Edits to a minibinder against an IPT/TIG domain-containing protein

The target is an IPT/TIG domain-containing protein from Acidobacteriota, possibly just one domain of it.

Target sequence: MNRYHLKTMQRCLALAIGAALFASSCSDPVAPATPTPAAPTVSESFTGTLLPLGPPDTHPFSVSQIGGIEVTLTGVTPSAAVGLGIGTPSGANCLLLDNLAPIVAAPNAQMRGTATVTGNFCISVFDVGNLVESVNYTVTVLHS

Starting binder: DPDYDEYYFMLRDPDGGVAIYLHVRVPRAGLTPEQRRRLRERYERHLERMRREHPEEFAEFMRRVAAARAA

Here is the predicted structure of the unmutated complex.
Amino acid sequence: MNRYHLKTMQRCLALAIGAALFASSCSDPVAPATPTPAAPTVSESFTGTLLPLGPPDTHPFSVSQIGGIEVTLTGVTPSAAVGLGIGTPSGANCLLLDNLAPIVAAPNAQMRGTATVTGNFCISVFDVGNLVESVNYTVTVLHS
Amino acid sequence: DPDYDEYYFMLRDPDGGVAIYLHVRVPRAGLTPEQRRRLRERYERHLERMRREHPEEFAEFMRRVAAARAA
């Protein structure tokens, strides 16, 4: 490669990097090759009952566009802490992403995220070992 | 915010890269001190595992967390 062609390629890369640096007011600067994450447009509400030491409940949902996900534990009756996680469906089960989940106990616990891939996900709601009686819960999922 | 514990996770697909960047807000009310401690410990293990096993993705994740906190 002669110096002219290398400088032209370097200028294009530098302009893209420079534009990203100058766009410091945007945490995810828009380049032509980077898709803009979609705002959540789908709302689903899931209800269920957890038994002490019972199996997890699984609630699948599909993400059709890269974009926001918001999961809110809107209620647990009687009040108790419950496990709440996001995973991918595996048969009737929800295989939790990275085998991690927050413990959620009360209304208004939220998990907000950005899905970087499309596909099928699931919410798992489960007893973290603290239930002494059955509880009824509601989870709201907003997604793209 | 004094009423919430906040955590940031990078959730990876077992067969791929990061599937979800997650910001979790958990009300402190309604959790026992032990439940709060276990959640913090899970968060710390998550960060250490990601730093160790996926250092390039972890570096990008930490940039995203820093940007989110600055907003």

All structures and binding effects described here come from computation, and none has been measured.

1. The first mutant, L11->A with L22->F, is predicted to bind worse, so the starting design remains the current lead. In the binder's first strand, A11 still touches target L97, while F22 in the second strand adds target I86 and G113 to its M111 contact. Lost bulk at 11 or crowding at 22 could be responsible.

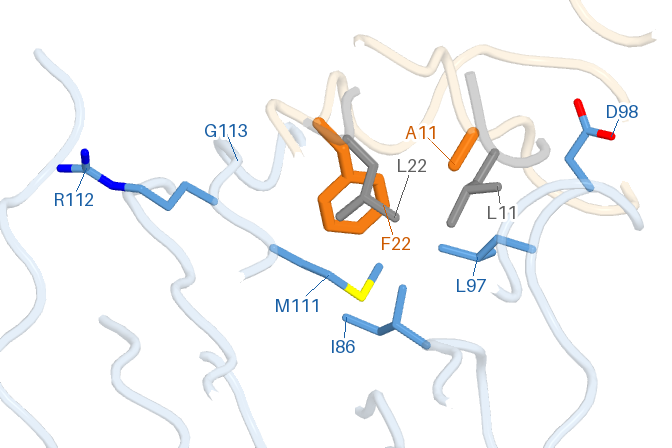
L11->A and L22->F near target I86, L97 and M111, with old side chains gray, new ones orange and target residues blue. The close-ups each come from a single predicted structure, whose polar contacts are dashed; the discussion ignores those that don't recur across predictions.

2. R42->V, in the binder's first helix, is favored by the calculation and becomes the current lead. Arginine lay against target I103, whereas valine only grazes target L100 and P102. The gain may come from removing a long, charged side chain from a nonpolar patch.

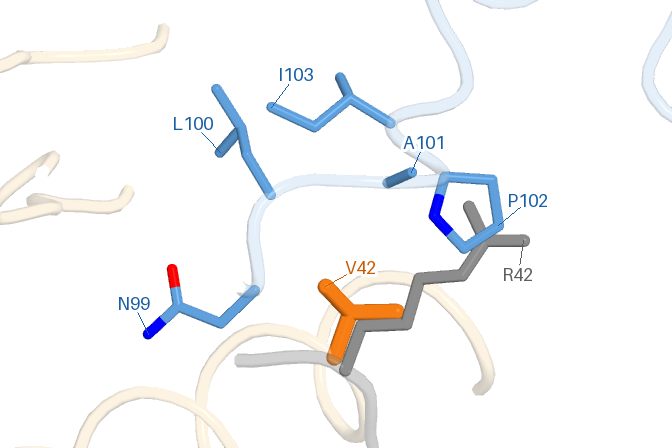
R42->V beside target L100, P102 and I103.

3. With L39->N and V42->L in that helix, predicted affinity rises, and both edits are carried forward. N39 keeps leucine's contact with target I103, adds V104 and hydrogen-bonds to the V104 backbone. L42 reaches further than valine, settling against target L100, A101 and I103. Either the polar anchor or the fuller hydrophobic contact could account for the gain.

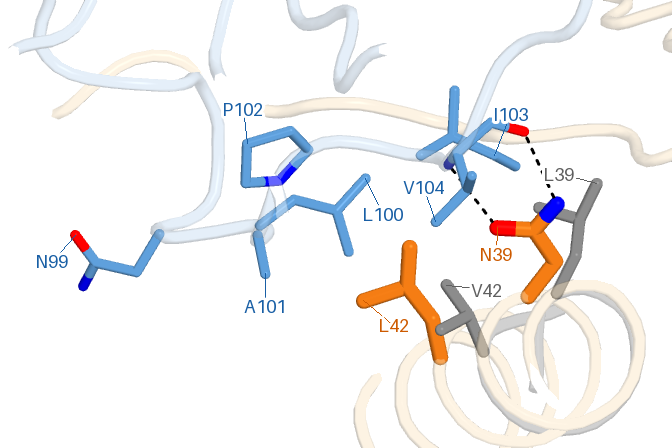
L39->N and V42->L along target L100 to V104.

4. Combining V18->N with L42->R is expected to hurt, and the mutant is dropped. R42 covers leucine's patch and hydrogen-bonds to the backbone of target A101, but it brings the charge back. Loop residue N18 touches target V117 and loses valine's backbone hydrogen bond to T116. Binder A19 also loses its pairing with T116, suggesting a frayed strand end.

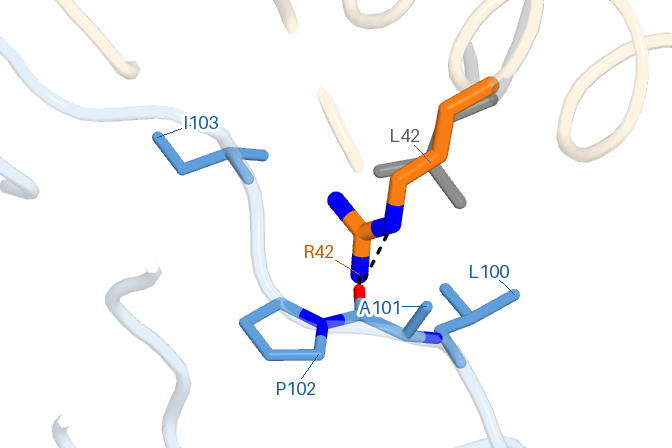
L42->R beside target L100 to I103.

5. H54->Y leaves predicted affinity about the same and is not kept. Neither side chain at this binder loop position makes steady contact with the target.

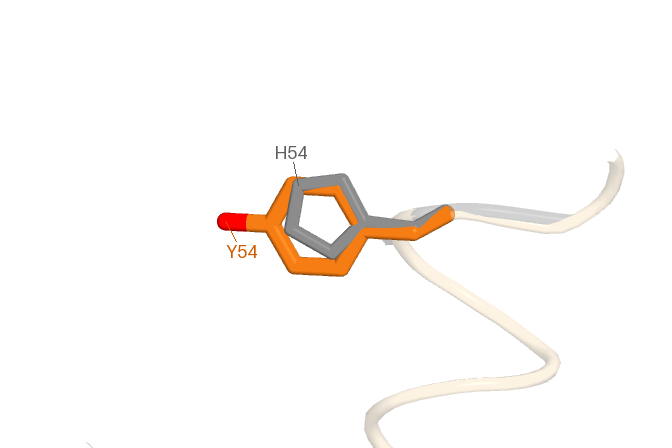
H54->Y, with no target residue near enough to draw.

6. The calculation is indifferent to P14->V, so the current lead stands. Proline in this binder loop brushes target T88 and L95, and valine brushes only L95. The position appears peripheral.

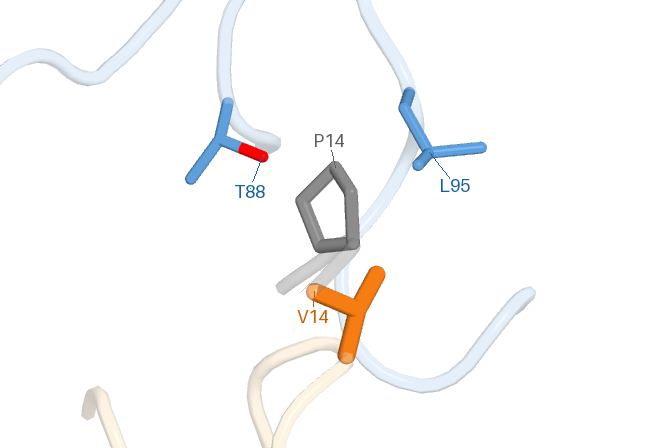
P14->V near target T88 and L95.

7. Y21->F is predicted to bind about as well and is not adopted. The side-chain contact with target T116 goes, but the backbone pairing with target T114 survives. The tyrosine hydroxyl seems dispensable on this binder strand.

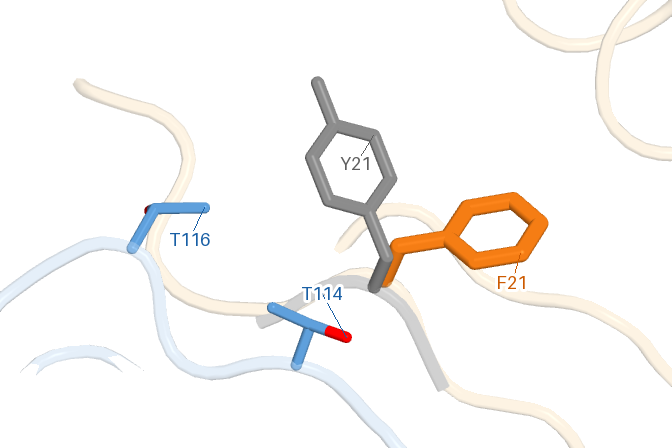
Y21->F beside target T114 and T116.

8. L11->F together with L31->D is strongly disfavored by the calculation and is discarded. In the current lead, L11 rests on target L97, and loop residue L31 on target V104 and A106. The mutant cannot be placed reliably on the target, so its contacts are unknown. A bulky ring and a charge may each disturb a hydrophobic contact.

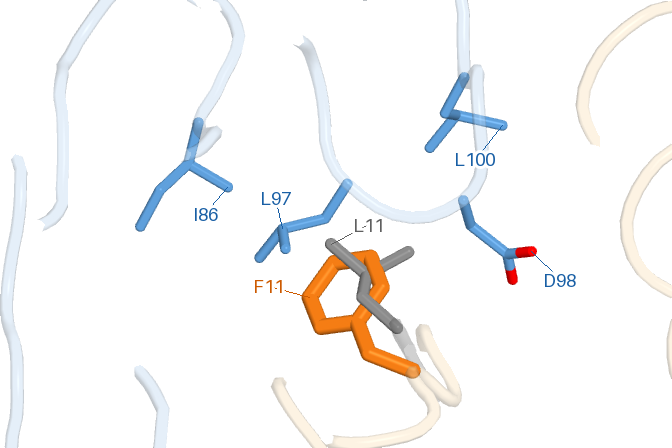
L11->F laid onto the earlier pose, near target I86, L97, D98 and L100.

9. Pairing L42->Q with H46->S in the helix makes little predicted difference, and the current lead is retained. Q42 gives up leucine's snug fit and only skims target A101 and P102. S46 hydrogen-bonds to the backbone of target N99, where histidine merely grazed target D98 and L100. A loss and a gain may be cancelling.

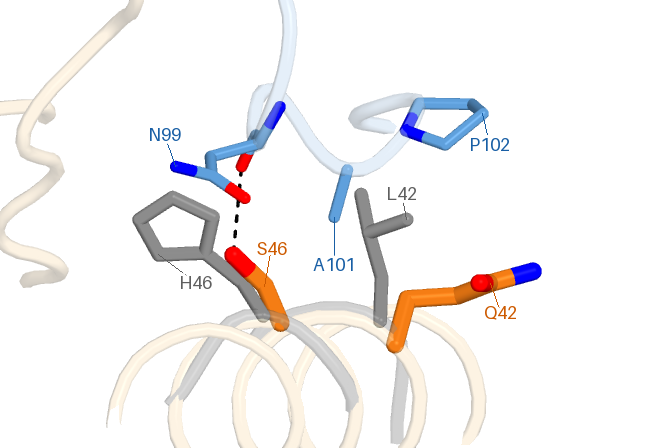
L42->Q and H46->S near target N99, A101 and P102, with the old binder laid onto the new pose.

10. Predicted affinity falls with L31->D alone, and the edit is set aside. Aspartate leaves target V104 and scarcely reaches A106, while binder V26 and P27 lose contact with target A105 and A106, respectively. A carboxylate probably suits this nonpolar stretch poorly. The fall is smaller than in mutant 8, implying that L11->F added harm there.

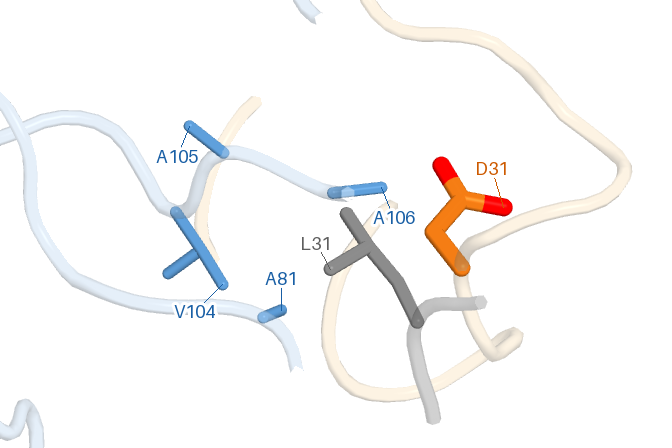
L31->D near target V104, A105 and A106.

11. The mutant carrying L22->K and R25->M in the second strand is predicted to bind far worse and is rejected. M25 keeps the backbone pairing with target Q110. K22 pairs with the backbone of target R112 but loses leucine's contact with M111. The pose shifts, breaking contacts with target L97, D98 and T116. Lysine's charge between hydrophobic surfaces is a plausible cause, though neither edit is tested alone.

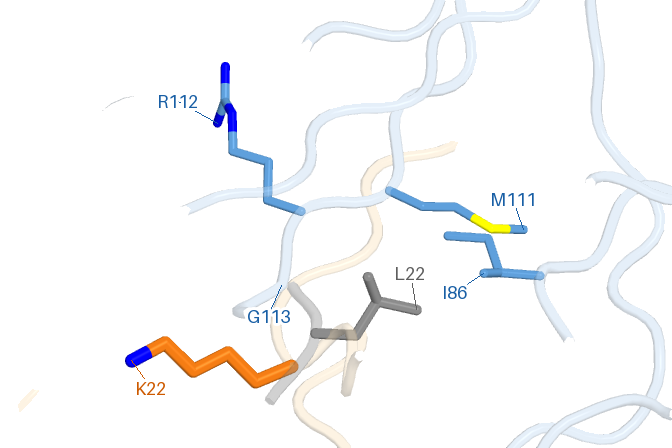
L22->K near target I86, M111, R112 and G113.

12. V24->T is expected neither to help nor to hurt, and valine stays. Threonine has a similar branched shape and meets target M111 just as valine does, so this strand position seems to tolerate a hydroxyl.

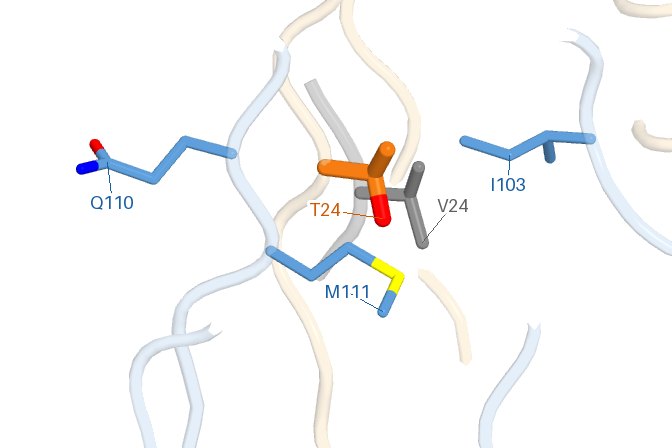
V24->T beside target I103, Q110 and M111.

13. The calculation disfavors V24->Q with L31->V, leaving the current lead in place. Q24 touches target I103 as well as M111, but binder L42 loses I103. The shorter V31 keeps target A106 and loses V104. Both a long polar side chain at 24 and reduced reach at 31 could weaken this nonpolar region.

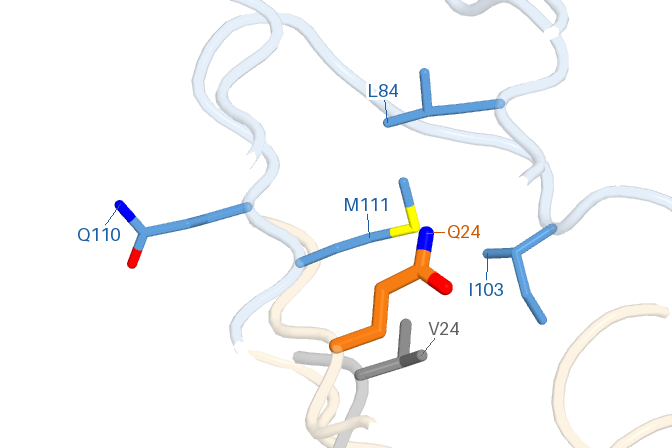
V24->Q near target L84, I103 and M111.

14. Predicted affinity drops with N39->Y and H46->M, and neither helix edit is kept. M46 rests more firmly on target L100 than histidine did. Y39 retains target I103 but loses V104, including the backbone hydrogen bond, and binder V26 leaves target A105 and A109. The large ring may be unsettling this side of the interface.

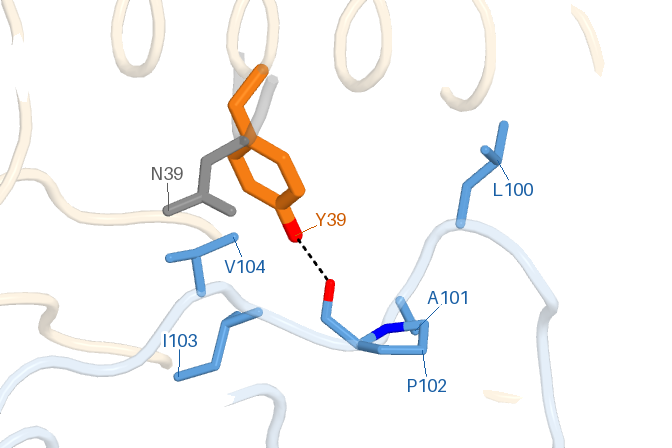
N39->Y along target L100 to V104.

15. With L22->I, predicted binding is essentially unchanged, so leucine remains. Isoleucine preserves the contact with target M111 and adds R112, a conservative swap with no evident benefit.

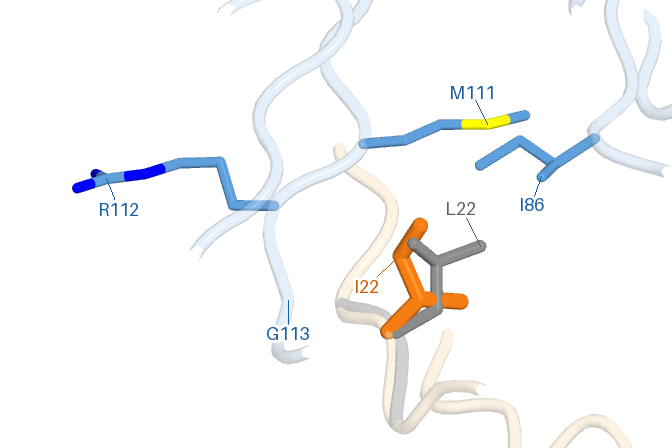
L22->I near target I86, M111 and R112.

16. R12->K plus L22->A also comes out about even in the calculation and is not carried forward. K12 keeps the first strand's backbone pairing with target D98. A22 loses target M111 and only lightly touches R112 and G113. Bulk at 22 therefore seems optional, unless the lysine compensates.

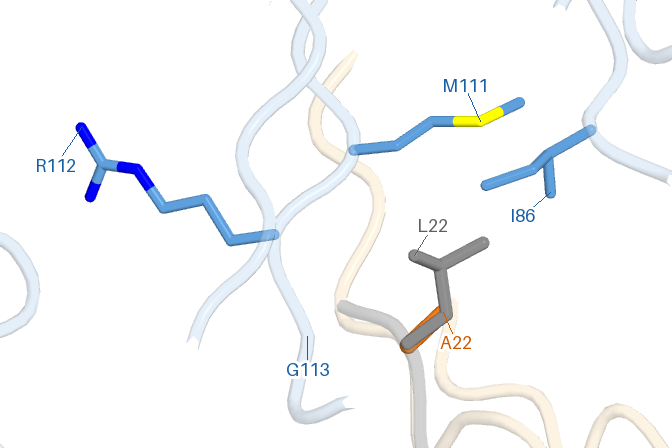
L22->A near target M111, R112 and G113.

17. Y7->L with N39->H is predicted to bind worse, and the current lead stands. Strand position 7 just grazes target I103 with either side chain. H39 keeps the hydrogen bond to target V104 but loses I103, while binder P27 and L31 both lose target A106. That hydrogen bond alone apparently does not preserve the surrounding fit.

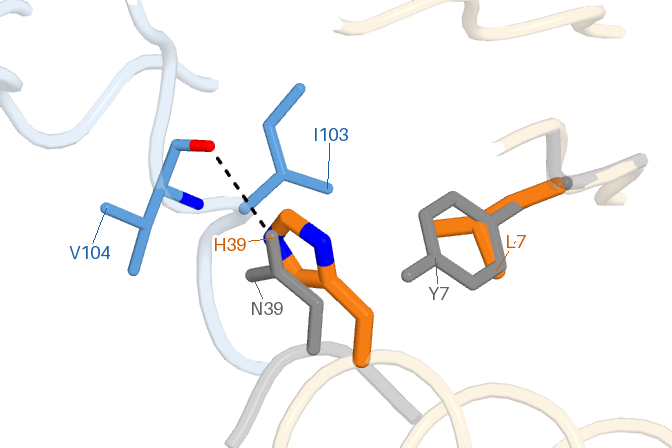
Y7->L and N39->H beside target I103 and V104.

18. H46->S with M50->N is expected to help, and this mutant becomes the current lead. S46 replaces histidine's glancing contacts with a hydrogen bond to target D98, while position 50 makes no steady target contact before or after. A small hydroxyl suits an acidic neighbor, but serine is never tested alone, and N50 may contribute indirectly.

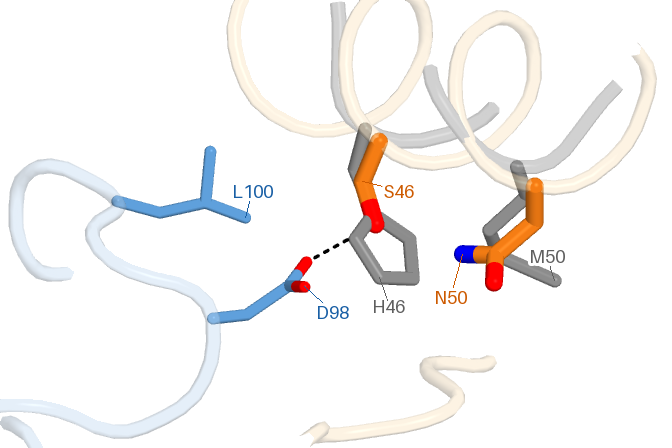
H46->S and M50->N near target D98 and L100.

The best design overall is mutant 18, which is predicted to bind far better than the start and has a confidently modelled interface. It carries L39->N, R42->L, H46->S and M50->N, all in the first helix.

Final binder: DPDYDEYYFMLRDPDGGVAIYLHVRVPRAGLTPEQRRRNRELYERSLERNRREHPEEFAEFMRRVAAARAA

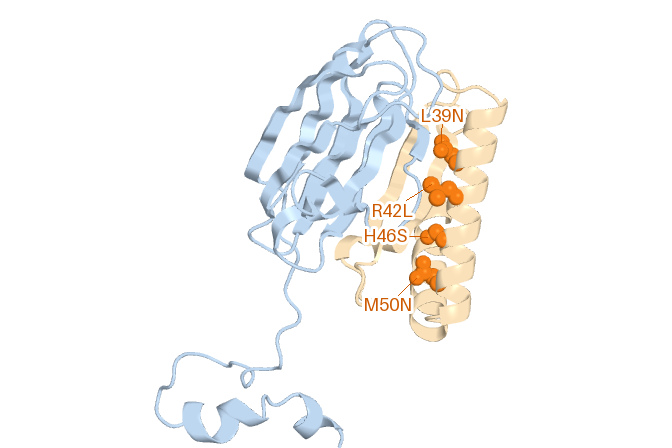
The final complex, with the target pale blue, the binder pale orange and side chains changed from the start as orange spheres.

The predictions favor a binder that pairs a strand with this target. Binder A19, Y21, H23 and R25 hydrogen-bond through their backbones to target T116, T114, R112 and Q110, and binder R12 pairs with target D98. Hydrophobic side chains fill in alongside, with binder I20 against target I69, I86, L97 and F121, and binder L11 against L97. Compact, uncharged residues suit binder positions 22 and 24 near target M111. Binder V26, P27 and L31 cover target V104 to A109, with leucine preferred at 31.

On the helix, the calculation favors asparagine at 39 to touch target I103 and bond to the V104 backbone, and leucine at 42 for target L100, A101 and I103. Serine at 46 and a salt bridge from binder R49 engage target D98.

The clearest things to avoid are aspartate at binder position 31 and arginine at 42. Phenylalanine or alanine at 11, asparagine at 18, lysine or phenylalanine at 22, glutamine at 24 and rings at 39 are also suspect, although each appears only in a disfavored pair of edits.